Client: The target is a ribosomal protein L7Ae/L30e/S12e/Gadd45 domain-containing protein from a Tissierellia bacterium: MNSGEVWKTKVLSLLGFAAKSGNLVTGSFAVDRALKEGSIDLLLFSEETSKKTIASFLHQRDLPSAVLTDSATMSKLTGVSNRHVFAVKRGKLAEAMIKEISRR

The starting design is an 86-residue minibinder: QNWFEYIADQNYSLSDLIELAQPIQEVVDEQIERARRRRRRRGGGEEEEEEEEERIRRQYTSGLQSLFLQILEKEERRRRRRRRRR

The predicted pose of the binder on its target:
Amino acid sequence: MNSGEVWKTKVLSLLGFAAKSGNLVTGSFAVDRALKEGSIDLLLFSEETSKKTIASFLHQRDLPSAVLTDSATMSKLTGVSNRHVFAVKRGKLAEAMIKEISRR
Amino acid sequence: QNWFEYIADQNYSLSDLIELAQPIQEVVDEQIERARRRRRRRGGGEEEEEEEEERIRRQYTSGLQSLFLQILEKEERRRRRRRRRR
């Protein structure tokens, strides 16, 4: 009865609001800059993101992370196109998403 | 498009909707409070503070309303099911 994907659906449900409320950084360049500034608590990737790219970001900071879904779906939810790397700013949304990711 | 439409499409249980709504509401409340602090530093009037707060609420109003309407609808269905004993 419970889907193995419930955690992912809940993270995606919060992703669009994170974008709308200014709590999401989108794109590799912007995420790289935001990580250096130290205000990021969660990294999120599209399914198309290469393992090399994922490893590159996680080596900068050892943060919680997840691969969510295809880039087209993530673009629709966030309102930005052609993005594969996302970061969630420190705060209540990052906390809620990390909680769901811990349930995977 | 609209952040709340994905949530509506998932047909969440009442408890899952409430769990998702909490961090969303907390972020909205935080943004209103930040706007109030910025206006106090500038010495803005009370009426201007209320107008800025209302603009922030309007930004999120349809999404929050949709989310809470889903919660209320599921609670009403649950109450109706409990009353069917005949």

Where do they meet?

Consultant: On a mostly helical patch of the target, where nonpolar L14, F17 and L93 lie among S13, S21 and the positively charged K10, K20 and K92. The binder covers it with three helices and a loop. All structures and binding effects here are computed predictions, not measurements.

Client: How would E30I change the binder's engagement with the target?

Consultant: It greatly weakens predicted engagement. E30, on binder helix 2, only grazes target K92, yet the isoleucine mutant has no reliable bound arrangement. So slight a contact doesn't explain the loss.

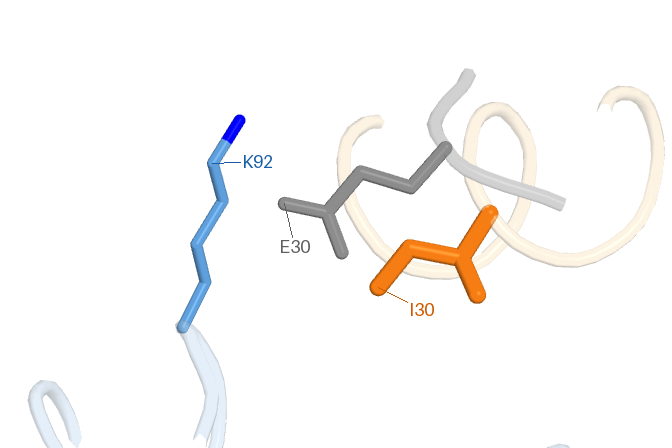
E30I beside target K92, with the old side chain gray, the new one orange and target residues blue. Each close-up shows one of several predicted models, with close polar atoms joined by dashes; the discussion ignores those that don't recur across predictions.

Client: Does E19Y reduce the binder's predicted affinity?

Consultant: No, predicted affinity seems steady. On helix 2, E19 forms salt bridges with target K10, K99 and R103 but sits near the like-charged E100. Tyrosine instead packs against E100 and hydrogen-bonds to it, perhaps offsetting the lost bridges. The starting design remains the current lead.

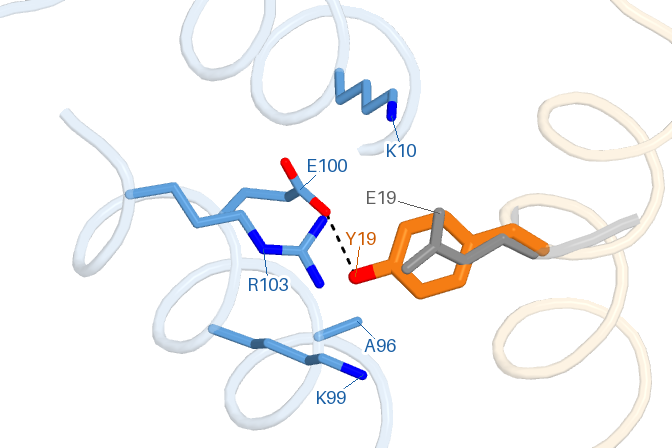
E19Y with target K10, K99, E100 and R103.

Client: Tell me whether E19D affects binding.

Consultant: It doesn't appear to in the predictions. The shorter aspartate still pairs with target K10 and R103 and stays near E100, but loses K99, suggesting that bridge is dispensable. The replacement isn't kept.

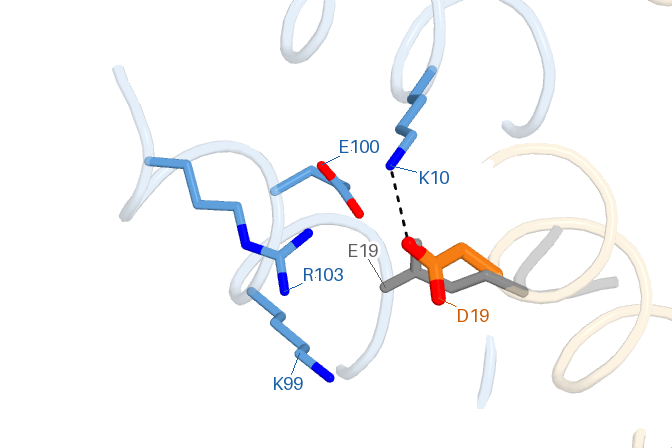
E19D with target K10, K99, E100 and R103.

Client: How would Y6R, L20A and E30K together change engagement?

Consultant: Modelled engagement weakens sharply, with no dependable placement. Y6 on helix 1 ordinarily rests against target L12, S13 and L77, and L20 on helix 2 against K10, S13 and L14. Removing that packing while adding positive charge near a lysine-rich surface could hurt, but the effects can't be separated.

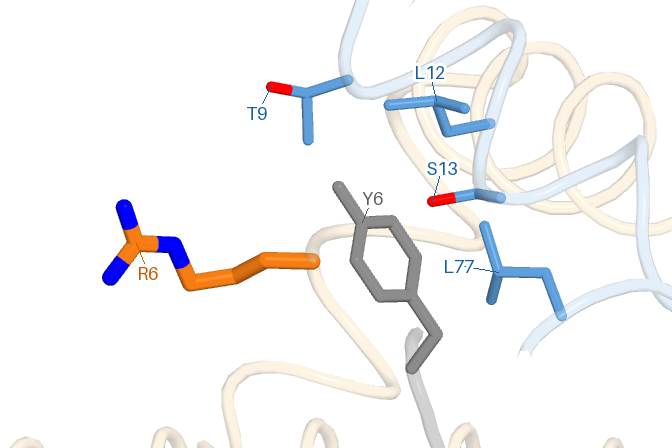
Y6R, overlaid on the current lead's pose, with target T9, L12, S13 and L77.

Client: Does combining D16N, E19Y and E30N reduce predicted affinity?

Consultant: Yes, computed affinity seems to fall steeply, and the binder's position becomes uncertain. Three acids disappear from helix 2, including both that pair with target K10. E19Y alone is tolerated, so the other replacements or the combined loss of charge may be responsible.

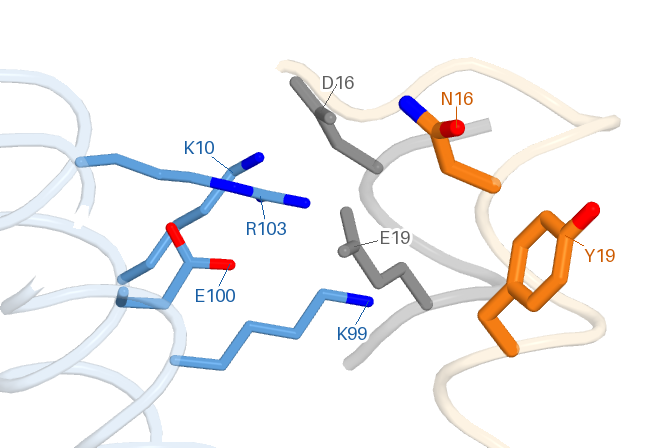
E19Y and D16N, overlaid on the current lead's pose, with target K10, K99, E100 and R103.

Client: Tell me whether the mutant with D16T, L20Y and Y60F binds differently.

Consultant: It seems to: predicted binding is far weaker, without a convincing pose. Threonine can't keep the salt bridge to target K10, tyrosine may crowd the space beside S13 and L14, and binder position 60, against target F17 and S21, loses its hydroxyl. Any of these might contribute.

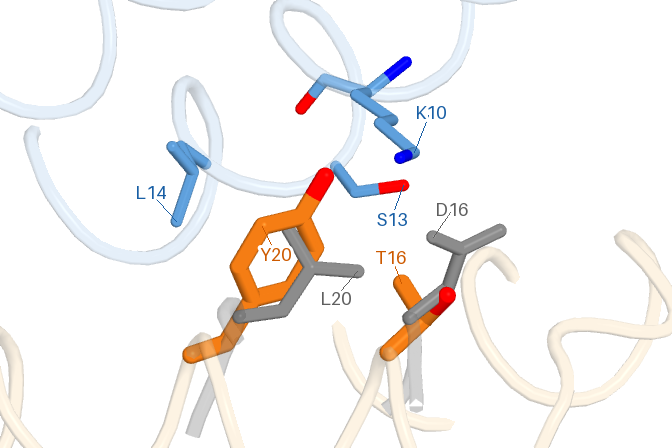
L20Y and D16T with target K10, S13 and L14.

Client: How would I24A change engagement?

Consultant: It is expected to weaken it greatly. I24 on helix 2 touches target L14 and F17, whereas alanine reaches only F17. Binder Y60 also loses contact with F17, so isoleucine's bulk probably supports a shared hydrophobic cluster.

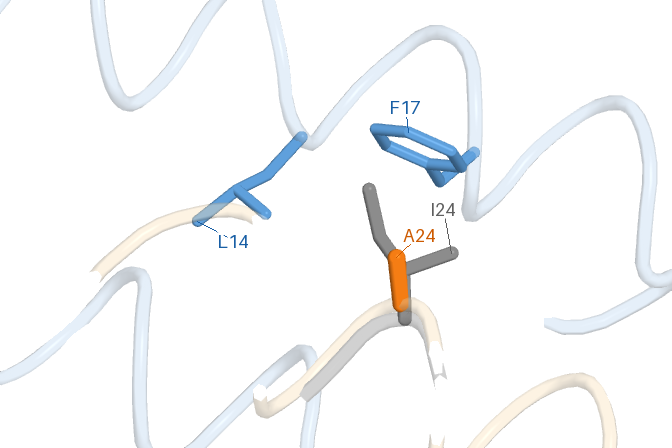
I24A with target L14 and F17.

Client: Does E26P lower predicted affinity?

Consultant: Yes, modelled affinity drops a long way. Proline still touches target K92 but can't form glutamate's salt bridge. It also lacks a backbone amide hydrogen and may distort helix 2 here.

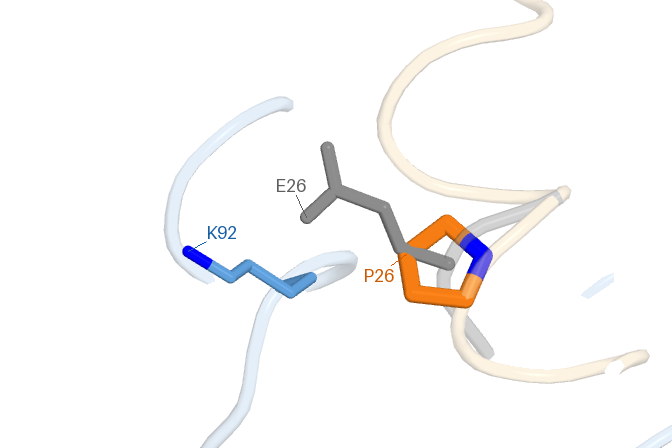
E26P beside target K92.

Client: Tell me whether I7V, D16N and Q31L together affect binding.

Consultant: They seem to: computed binding weakens greatly. Valine on helix 1 scarcely reaches target S13, asparagine trades the K10 salt bridge for a hydrogen bond, and leucine on helix 2 loses glutamine's hydrogen bond to the S21 backbone. No single cause is isolated.

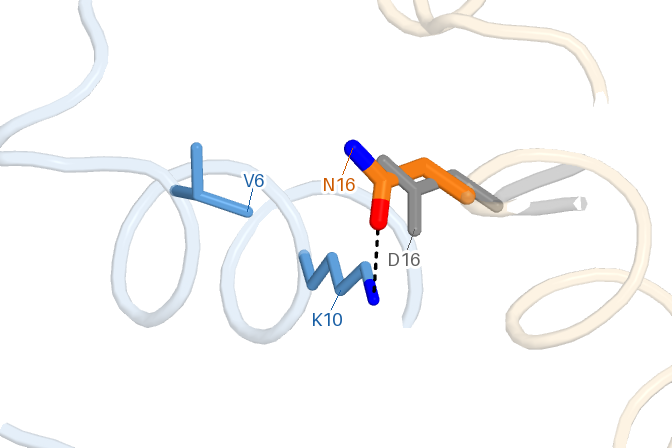
D16N with target V6 and K10.

Client: How would V27S change engagement?

Consultant: Predicted engagement is much weaker. V27 on helix 2 sits against target F17 and L93, and serine retains only L93. A small polar side chain probably covers this greasy patch poorly.

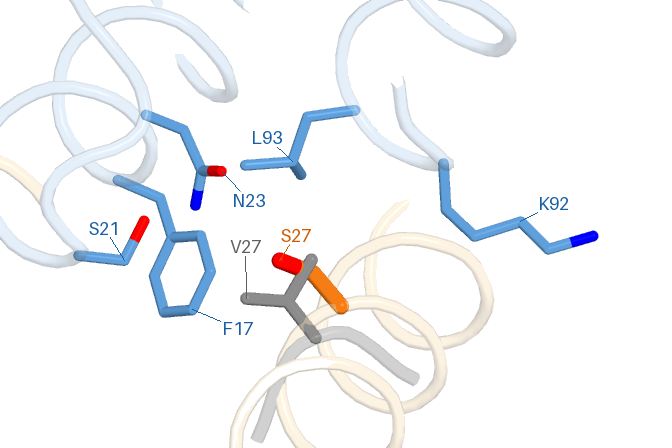
V27S with target F17, S21, K92 and L93.

Client: Does V27K reduce expected affinity?

Consultant: Yes, a large decrease is predicted, and no trustworthy pose emerges. Lysine brings length and charge to valine's place against target F17 and L93. Together with serine's result, that suggests a need for a nonpolar residue.

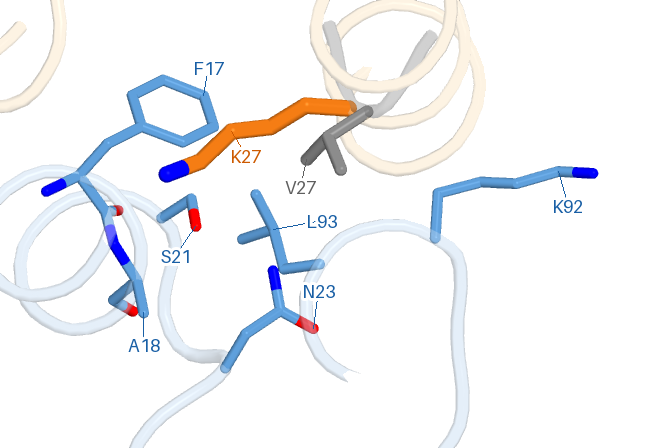
V27K, overlaid on the current lead's pose, with target F17, S21, K92 and L93.

Client: Tell me whether Q59E affects binding.

Consultant: It seems to: predicted binding improves. Q59 on helix 3 only brushes target K20, while glutamate lies against it and forms a salt bridge. That pairing likely outweighs binder L20's lost contact with target S13. This mutant becomes the current lead.

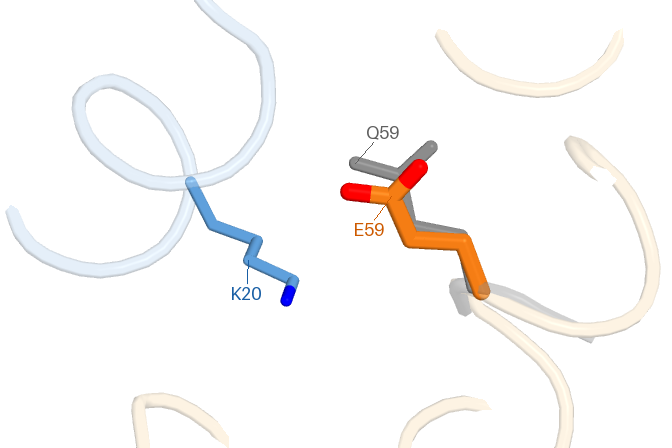
Q59E beside target K20.

Client: How would adding E26A change engagement?

Consultant: It leaves modelled engagement about the same and isn't carried forward. Alanine touches target K92 without a salt bridge. Proline's earlier penalty therefore probably reflects its backbone effects more than the missing charge.

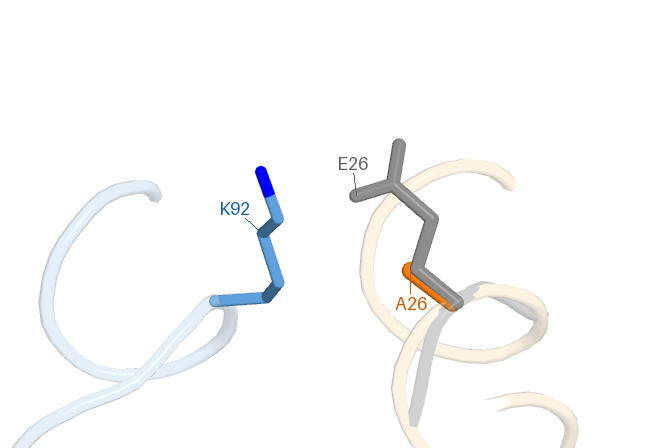
E26A beside target K92.

Client: Do Y12F, I24V and E26R together reduce predicted affinity?

Consultant: Yes, computed affinity falls heavily, leaving the placement unresolved. Binder loop residue Y12 hydrogen-bonds to target S13 and the T9 and K10 backbones, and phenylalanine lacks its hydroxyl. Valine offers target L14 and F17 less bulk, and arginine may repel K92. Their shares of the loss are unknown.

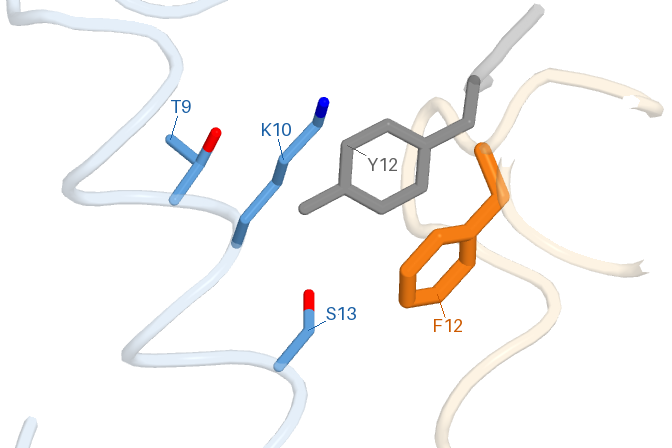
Y12F, overlaid on the current lead's pose, with target T9, K10 and S13.

Client: Tell me whether I7V alone affects binding.

Consultant: Binding is predicted to weaken greatly. Valine touches target S13 as isoleucine does, and binder N2 even gains a hydrogen bond to the target's K76 backbone. The contacts don't account for this, though I7V may have contributed to its earlier triple mutant's decline.

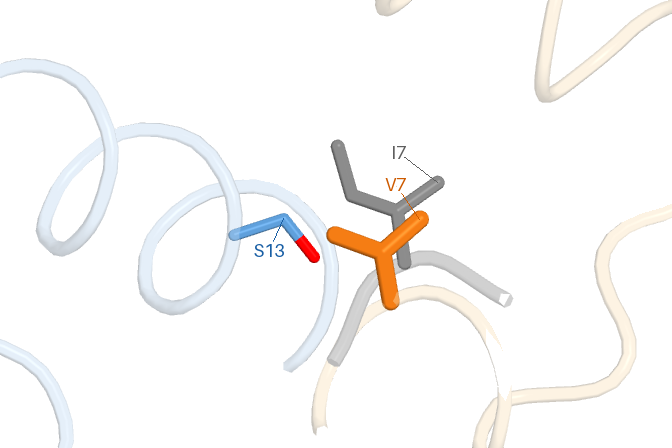
I7V beside target S13.

Client: How would P23A change engagement?

Consultant: It sharply weakens computed engagement. P23 on helix 2 meets target K92 and A96, while alanine keeps only K92. The binder shifts, and despite some new contacts, its W3 leaves target G16 and its Y6 leaves target L12. Proline's ring may help set the docking geometry.

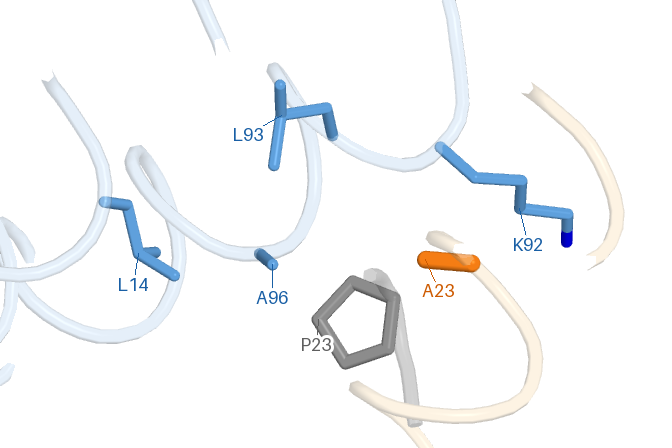
P23A with target L14, K92, L93 and A96.

Client: Do Y6F, Y12F and D16N together reduce predicted affinity?

Consultant: No, predicted affinity seems to increase. Binder F6 keeps target L12, S13 and L77 and adds T9. F12 gives up tyrosine's hydrogen bonds but lies against target T9 and K10, and N16 hydrogen-bonds to K10 in place of the salt bridge. Better ring packing may compensate, though no replacement earns individual credit. All three join Q59E in the current lead.

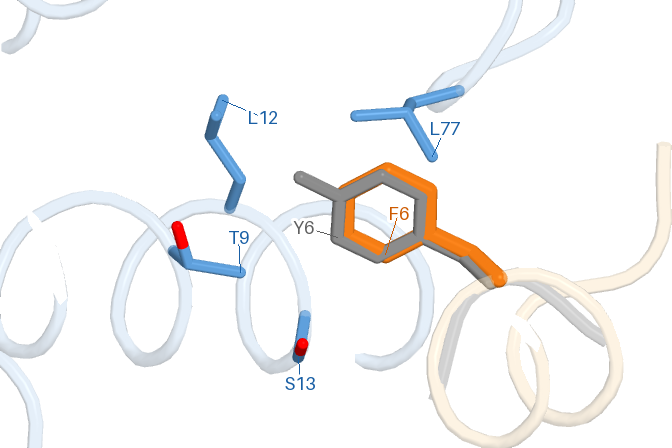
Y6F with target T9, L12, S13 and L77.

Client: Tell me whether F6Y, I7H and F12Q together affect binding.

Consultant: They seem to: modelled binding is far weaker, with no well-defined pose. All three add polarity where the binder rests on target T9, K10, L12 and S13. Earlier leads accommodate Y6, so histidine or glutamine is the likelier cause, though neither is tested alone.

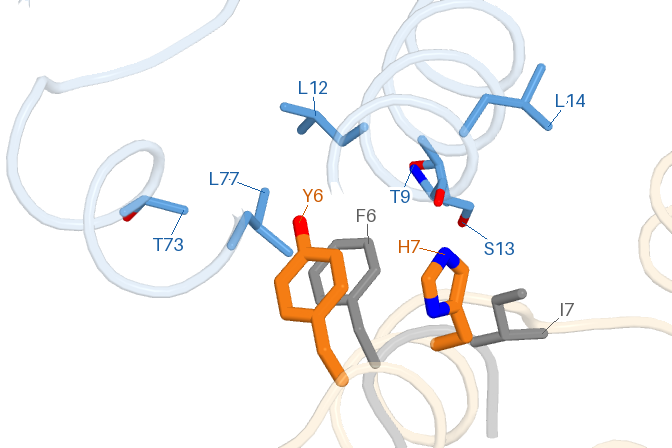
F6Y and I7H with target T9, L12, S13, L14 and L77.

Client: Which design is best overall?

Consultant: The one carrying Y6F, Y12F, D16N and Q59E. It is predicted to bind better than the start, with a confidently modelled interface: QNWFEFIADQNFSLSNLIELAQPIQEVVDEQIERARRRRRRRGGGEEEEEEEEERIRREYTSGLQSLFLQILEKEERRRRRRRRRR

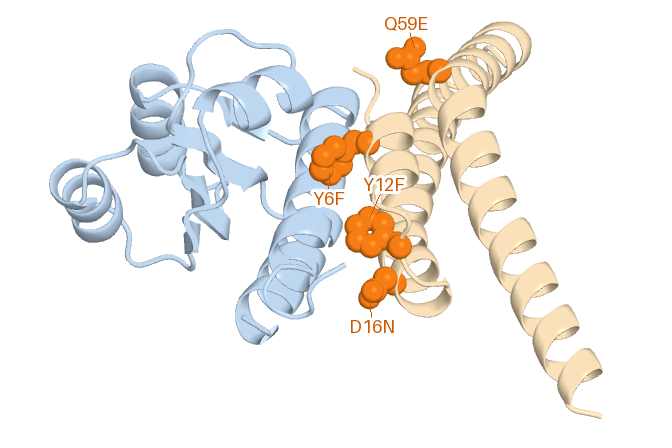
The whole final complex, with the target pale blue, the binder pale orange and side chains that differ from the start as orange spheres.

Client: What does this target want from a binder?

Consultant: The predictions favor a nonpolar center, with binder L20, I24 and V27 covering target L14, F17 and L93, and the rings of W3 and Y60 also against F17. They favor keeping I7 and P23, and they reward phenylalanines at 6 and 12 in combination with asparagine at 16. An acid at 59, facing target K20, helps. Other salt bridges seem more negotiable, since position 19 accepts tyrosine or aspartate and 26 accepts alanine.

They argue against shrinking 7 or 24, alanine at 23, proline at 26, polar or charged residues at 27, and isoleucine at 30. Avoid judging a replacement only by its companions, too: Y12F and D16N each appear in mutants predicted to be far weaker, yet both belong to the best design.